# A Helical Minibinder Against a MORN Repeat Variant

The surface that the binder covers is a stretch of β-strands and adjoining loops on a MORN repeat variant from Salipaludibacillus aurantiacus. Lysines and arginines lie there alongside a tyrosine, a histidine and an isoleucine. All structures and binding effects described here are computed predictions, not laboratory measurements.

Target sequence: MVKYNVVKIEYHDKNGKKIKFDCQDVELFDNTPEYTGYWSAERVTYKDFRLTEKNRSQFIFYTDQHIRLEGRGAVQSNGQNGYSIIGEGELVRK

Starting binder, 94 residues: SKREKAMELVQARDPDNLSEIADLLFDLLEEAADENEDDPDNAAFIEKLMDVFFDAVDEFYDIINSEGDKDEQAELLAQIFDKFEQIIEALAKQ

Predicted complex (target, then binder):
Amino acid sequence: MVKYNVVKIEYHDKNGKKIKFDCQDVELFDNTPEYTGYWSAERVTYKDFRLTEKNRSQFIFYTDQHIRLEGRGAVQSNGQNGYSIIGEGELVRK
Amino acid sequence: SKREKAMELVQARDPDNLSEIADLLFDLLEEAADENEDDPDNAAFIEKLMDVFFDAVDEFYDIINSEGDKDEQAELLAQIFDKFEQIIEALAKQ
Repeated sequence: MVKYNVVKIEYHDKNGKKIKFDCQDVELFDNTPEYTGYWSAERVTYKDFRLTEKNRSQFIFYTDQHIRLEGRGAVQSNGQNGYSIIGEGELVRK
Repeated sequence: SKREKAMELVQARDPDNLSEIADLLFDLLEEAADENEDDPDNAAFIEKLMDVFFDAVDEFYDIINSEGDKDEQAELLAQIFDKFEQIIEALAKQ
């Protein structure tokens, strides 16, 4: 399992508009090298992030080590701690 | 300036400068993307430079984690530093 600190997330909304937002305390867990399709981004903040309009998207993650990763994921609410993005396929370096 | 500092660090050819170089280059690329978001041709060019940047950083990590000898690594890294210079020069022409 590989862990990344995410500094920015990018996706396209239902209208195809590019949405980018800065992150703090977002961790990306990647088991793709050992188990294809198992990754998650945790503690995605609720503020300025309107995931209720789209529960699945292609997400781009920018890390503090300047690694960029892309994967399809599904949004899951974690109650009081914001959202998780649960991987549905490969997480690929881009 | 950020561009001038980035070029200085790249030309030093010191692998320990990667993190600072990458911070500066990413910042410059994001600024260029913002400045050119309304010009489709320039926006596409900046996205291509962004792709080259992340590919170069990935290759840099692959080289320093390889088991090659010191002279072989230095030669390969010089090629990566050349790519960083080309990105900086391309941004200066915008």

The binder meets the target with helices 2 and 3. Each mutant is compared with the reference, the best design up to that point, and every substitution is in the binder.

## D23->Q, F26->I and E30->L

On helix 2, D23 hydrogen-bonds to target H66, F26 rests against target Y62, and E30 forms salt bridges with target K8 and K20. The triple mutant is inferior by the score. It has no reliable pose, and the loss cannot be assigned to any one substitution.

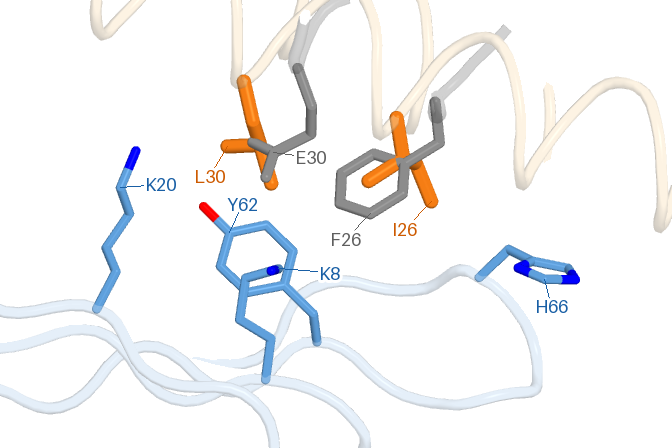
E30->L and F26->I near target K8, K20, Y62 and H66, with old side chains gray, new ones orange and target residues blue. In every panel, a dashed line is a polar contact in that particular model; the discussion ignores those that don't recur across predictions.

## A22->H

A22, on helix 2, sits against target H66. With histidine there, the modelled interaction gets weaker. No dependable pose emerges, perhaps because the ring needs more room than the methyl group occupied.

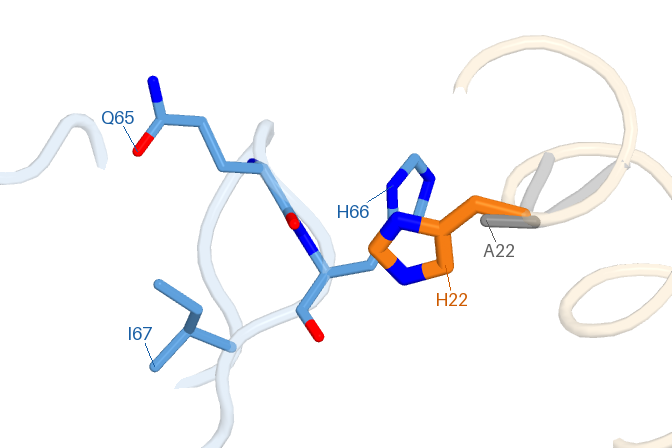
A22->H, overlaid on the reference pose, with target Q65, H66 and I67.

## A33->D

A33, further along helix 2, has no lasting contact with the target. This mutant is superior by the score and becomes the reference. D33 forms salt bridges with target K18 and K20, and binder D34 now pairs with K20 too. Acids facing these lysines probably outweigh the loss of a hydrogen bond from binder Y61 to the backbone of target Q65.

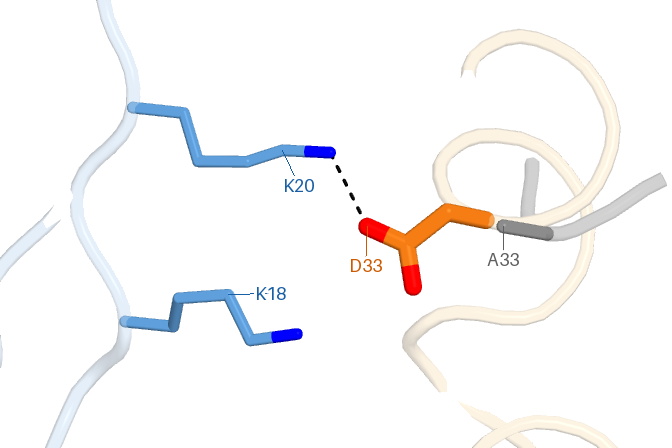
A33->D with target K18 and K20.

## M50->H, D58->T and Y61->F

On helix 3, M50 grazes target R68, D58 forms a salt bridge with target R93, and Y61 only brushes target Q65. The modelled interaction becomes much weaker. The mutant cannot be placed with confidence, so its contacts offer no explanation.

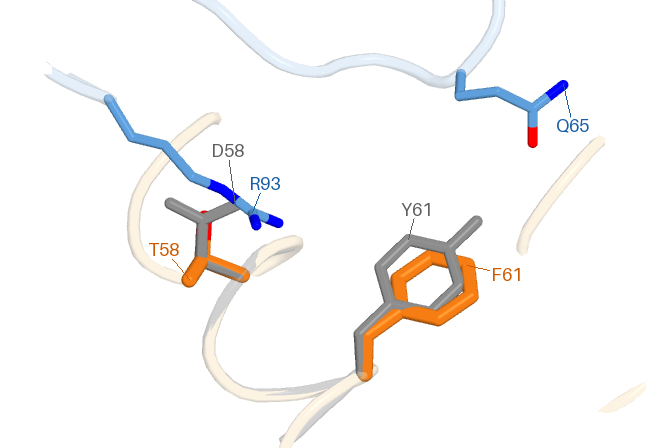
Y61->F and D58->T, overlaid on the reference pose, with target Q65 and R93.

## D58->N

Here only D58, the salt-bridge partner of target R93, changes. The modelled interaction gets stronger, and N58 is carried forward. The amide hydrogen-bonds to R93 and lies against it, while binder V57 contacts target H66 and binder Y61 regains its bond to the target Q65 backbone. A neutral group of similar size may let this end of helix 3 settle better.

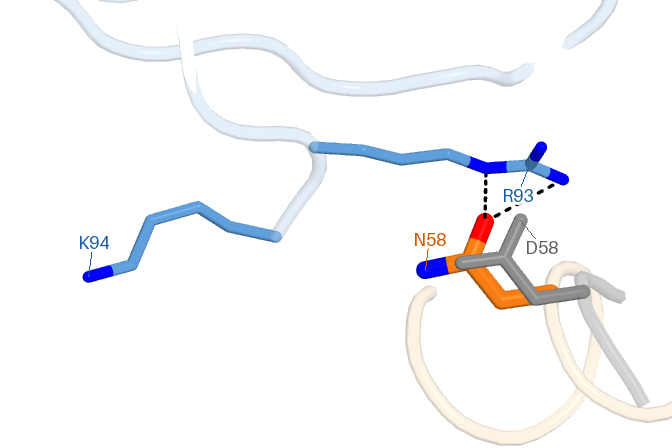
D58->N with target R93 and K94.

## M50->Q, D51->E and F54->V

M50 lightly touches target R68, D51 forms a salt bridge with it, and F54 nestles among target Y62, H66 and R68. By the score, the mutant is far inferior. Its pose is uncertain. Removing the central aromatic ring is a plausible cause, but the other substitutions may contribute.

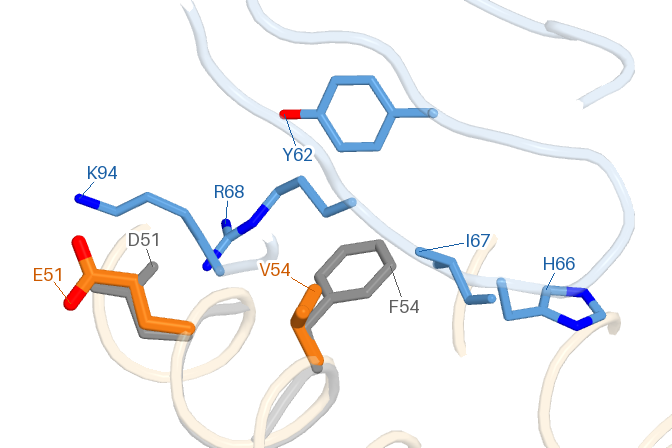
F54->V and D51->E, overlaid on the reference pose, with target Y62, H66, I67, R68 and K94.

## E47->D, M50->K and Q79->G

In the reference, E47 and M50 of helix 3 make only glancing contact with target K18 and R68, respectively. Q79, on helix 4, has no steady partner on the target. The combination is superior by the score, and all three substitutions enter the reference.

D47 forms a salt bridge with target K18. K50 pairs with target E10 and hydrogen-bonds to target Y62, although it also approaches the like charges of target K18 and K20. G79 stays off the interface. The new polar contacts likely account for the gain, but no substitution is tested alone.

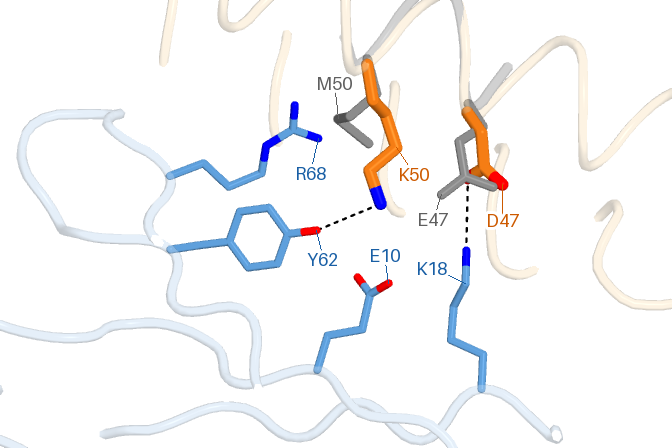
M50->K and E47->D with target E10, K18, Y62 and R68.

## S19->D, A22->Y and F54->W

S19 on helix 2 skims target H66, A22 sits against it, and F54 contacts target Y62, H66, I67 and R68. The modelled interaction weakens. D19 and Y22 both meet H66, and W54 keeps the partners of F54.

Binder N58 and Y61 gain hydrogen bonds, but binder D23 and V57 lose their bond and packing with H66, and binder E30 loses its salt bridge to target K8. The added bulk may shift the helices.

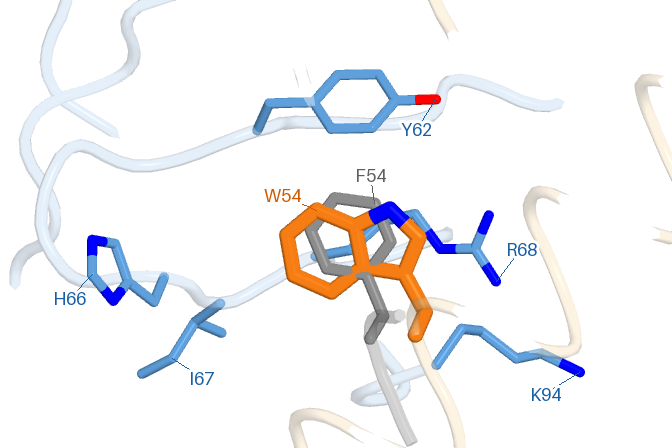
F54->W with target Y62, H66, I67, R68 and K94.

## D51->Y

D51, on helix 3, pairs with target R68. Tyrosine leaves the design far inferior by the score. The ring lies against R68, but this packing apparently cannot replace the attraction between carboxylate and guanidinium.

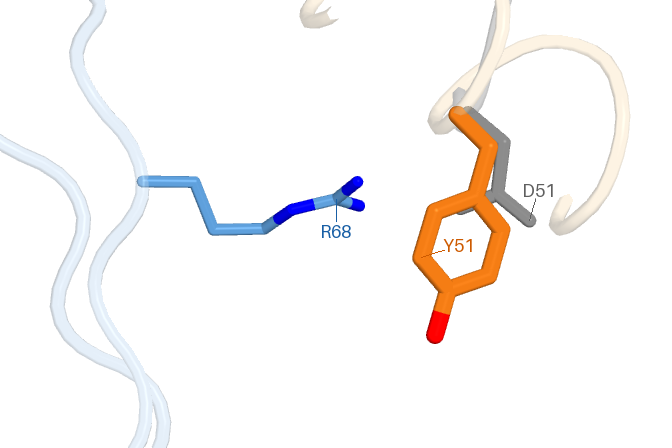
D51->Y with target R68.

## E30->L

E30 lies along target K8 and forms salt bridges with K8 and target K20, close to the like charge of target E10. The modelled interaction weakens sharply. L30 touches K8 and target Y62 but cannot pair with a charge, and binder D33 and D47 also lose their salt bridges to target K18. The glutamate seems to anchor a wider charged network.

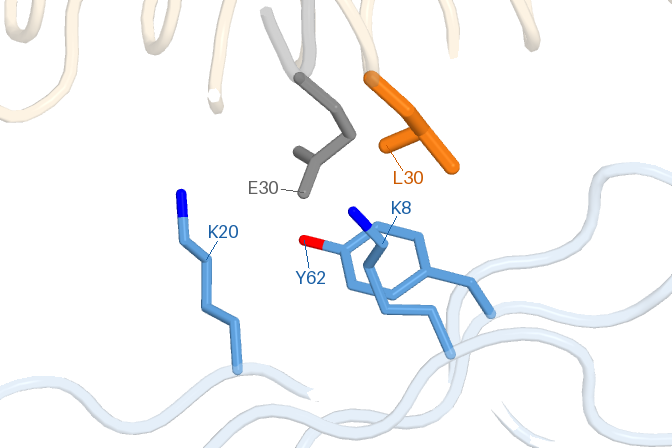
E30->L with target K8, K20 and Y62.

## E89->A

E89, on helix 4, has no persistent target contact. The score is essentially unchanged, and the reference stands. Alanine likewise stays clear of the target.

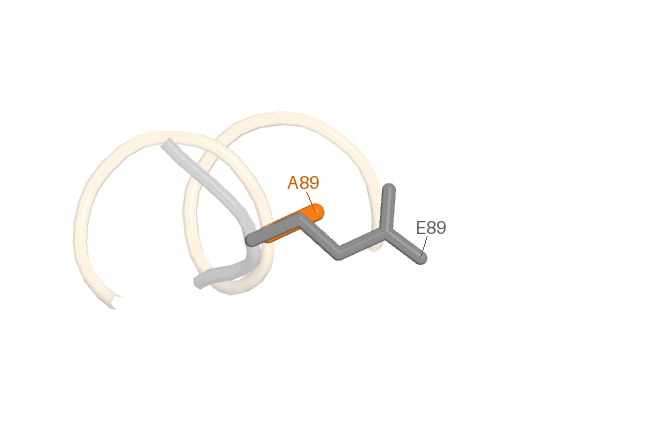
E89->A, with no target residue near enough to draw.

## M7->K

M7 lies on helix 1, outside the interface. Mutant and reference are about level by the score, so M7 stays. The lysine finds no target partner, which probably explains why its charge matters little.

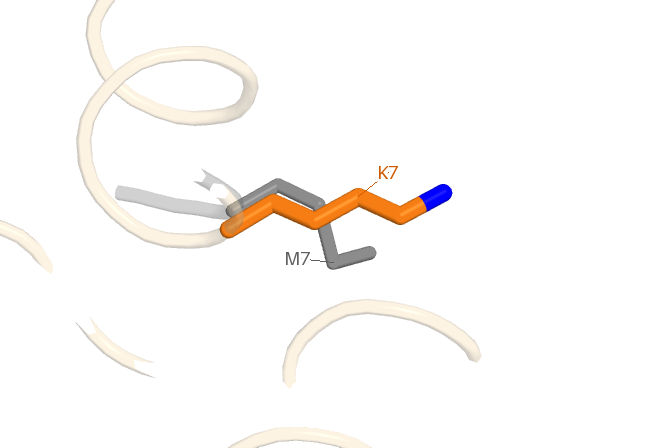
M7->K, with no target residue in range.

## A22->Y, D47->Q and D51->E

A22 contacts target H66, while D47 and D51 form salt bridges with target K18 and R68, respectively. The result is a much weaker modelled interaction. No trustworthy pose is found. Crowding at H66, a lost charge and a lengthened acid are all possible causes.

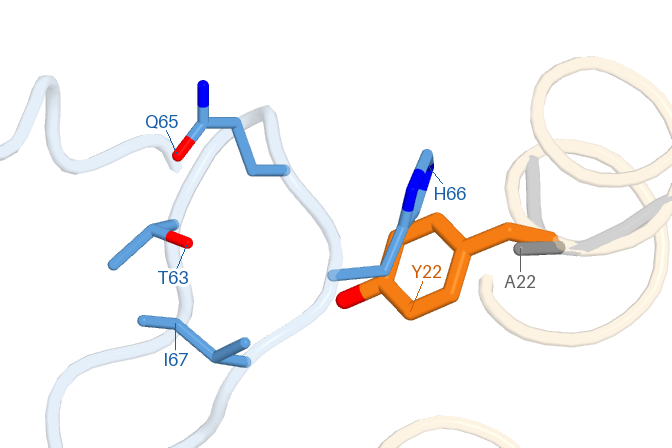
A22->Y, overlaid on the reference pose, with target T63, Q65, H66 and I67.

## D55->P

D55, within helix 3, just reaches target K94. The mutant is inferior by the score. P55 touches K94 just as lightly, but binder K50 loses its bonds to target E10 and Y62. Proline lacks the backbone NH that a helix uses for hydrogen bonding, so it may distort this segment.

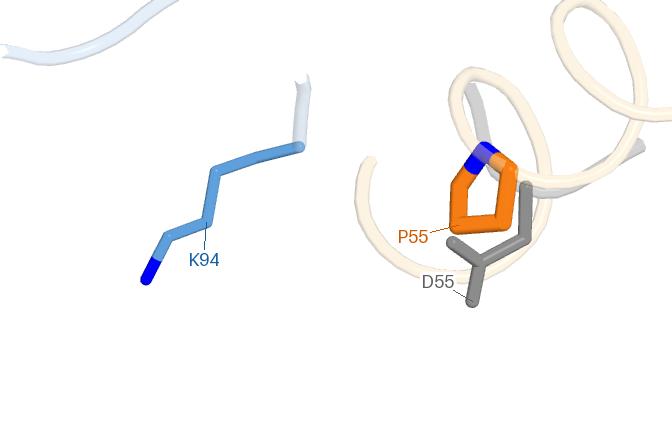
D55->P with target K94.

## E30->Q

E30 again starts in salt bridges with target K8 and K20. With glutamine, the modelled interaction gets weaker. Q30 still lies along K8, but both ion pairs disappear. Since the amide nearly preserves the shape, this result and the larger loss with leucine suggest that the negative charge matters.

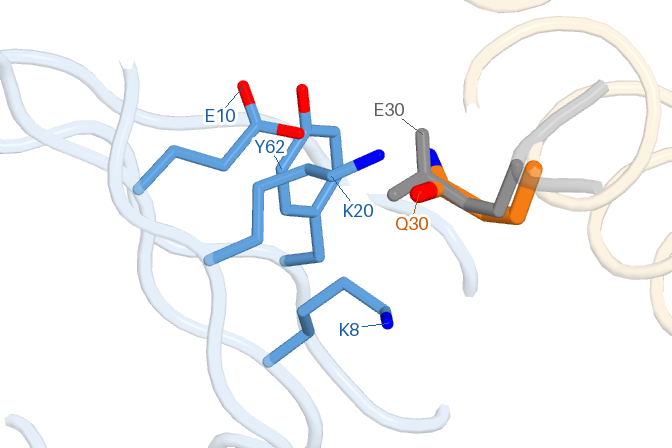
E30->Q with target K8, E10, K20 and Y62.

## I46->V

I46 belongs to helix 3 but does not steadily engage the target. The score hardly moves, and isoleucine is retained. The smaller valine makes no lasting contact either.

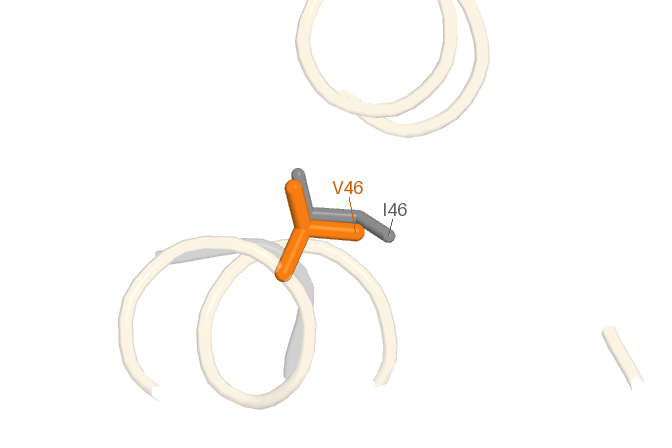
I46->V, with no target residue close enough to show.

## D38->N

D38 sits in a binder loop with no regular target partner. The modelled interaction is about as strong as before, and the reference is kept. N38 also remains out of contact, so this charge appears dispensable.

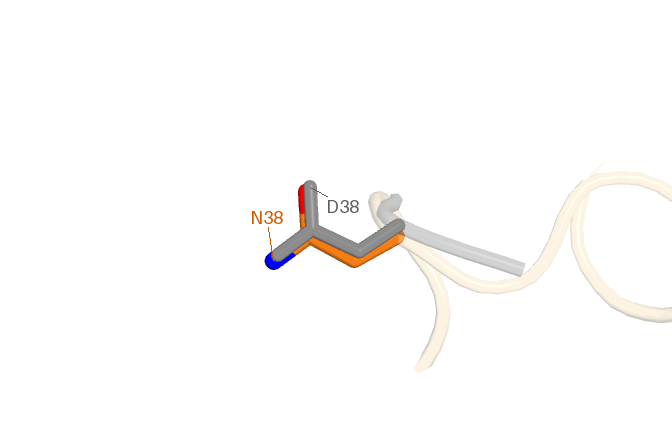
D38->N, with no target residue nearby.

## What the Target Wants from a Binder

The best design carries A33->D, E47->D, M50->K, D58->N and Q79->G. It is far superior to the start by the score, and its interface is predicted with confidence.

Final sequence: SKREKAMELVQARDPDNLSEIADLLFDLLEEADDENEDDPDNAAFIDKLKDVFFDAVNEFYDIINSEGDKDEQAELLAGIFDKFEQIIEALAKQ

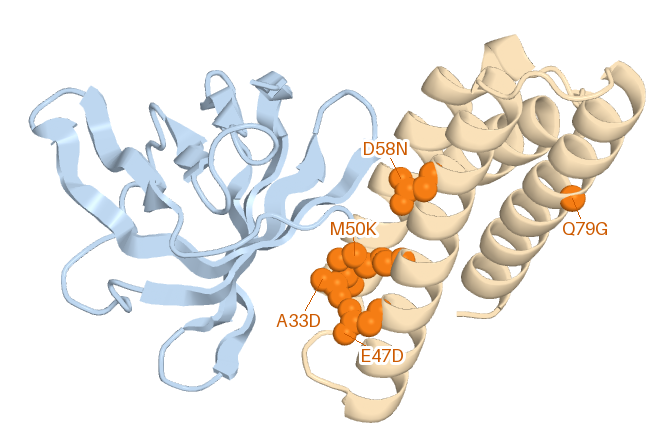
The final complex, with the target pale blue, the binder pale orange and side chains that differ from the start as orange spheres.

The predictions favor acids facing the target's basic residues: binder E30 for K8 and K20, D33 for K18 and K20, and D51 for R68. Single substitutions support each of these, and binder D34 and D47 extend the network. Binder K50 complements target E10, though its benefit is not isolated. Opposite target R93, a neutral asparagine at binder position 58 is preferred to aspartate.

Beside these charges, binder F26 rests on target K8 and Y62, and binder F54 on target Y62, H66, I67 and R68. Both phenylalanines are replaced only in combinations, all inferior by the score. Binder A22, D23 and V57 surround target H66, and binder Y61 bonds to the target Q65 backbone.

The predictions argue against a bulky residue at binder position 22, loss of the acid at 30 or 51, and proline within helix 3. Single substitutions away from the interface make little computed difference.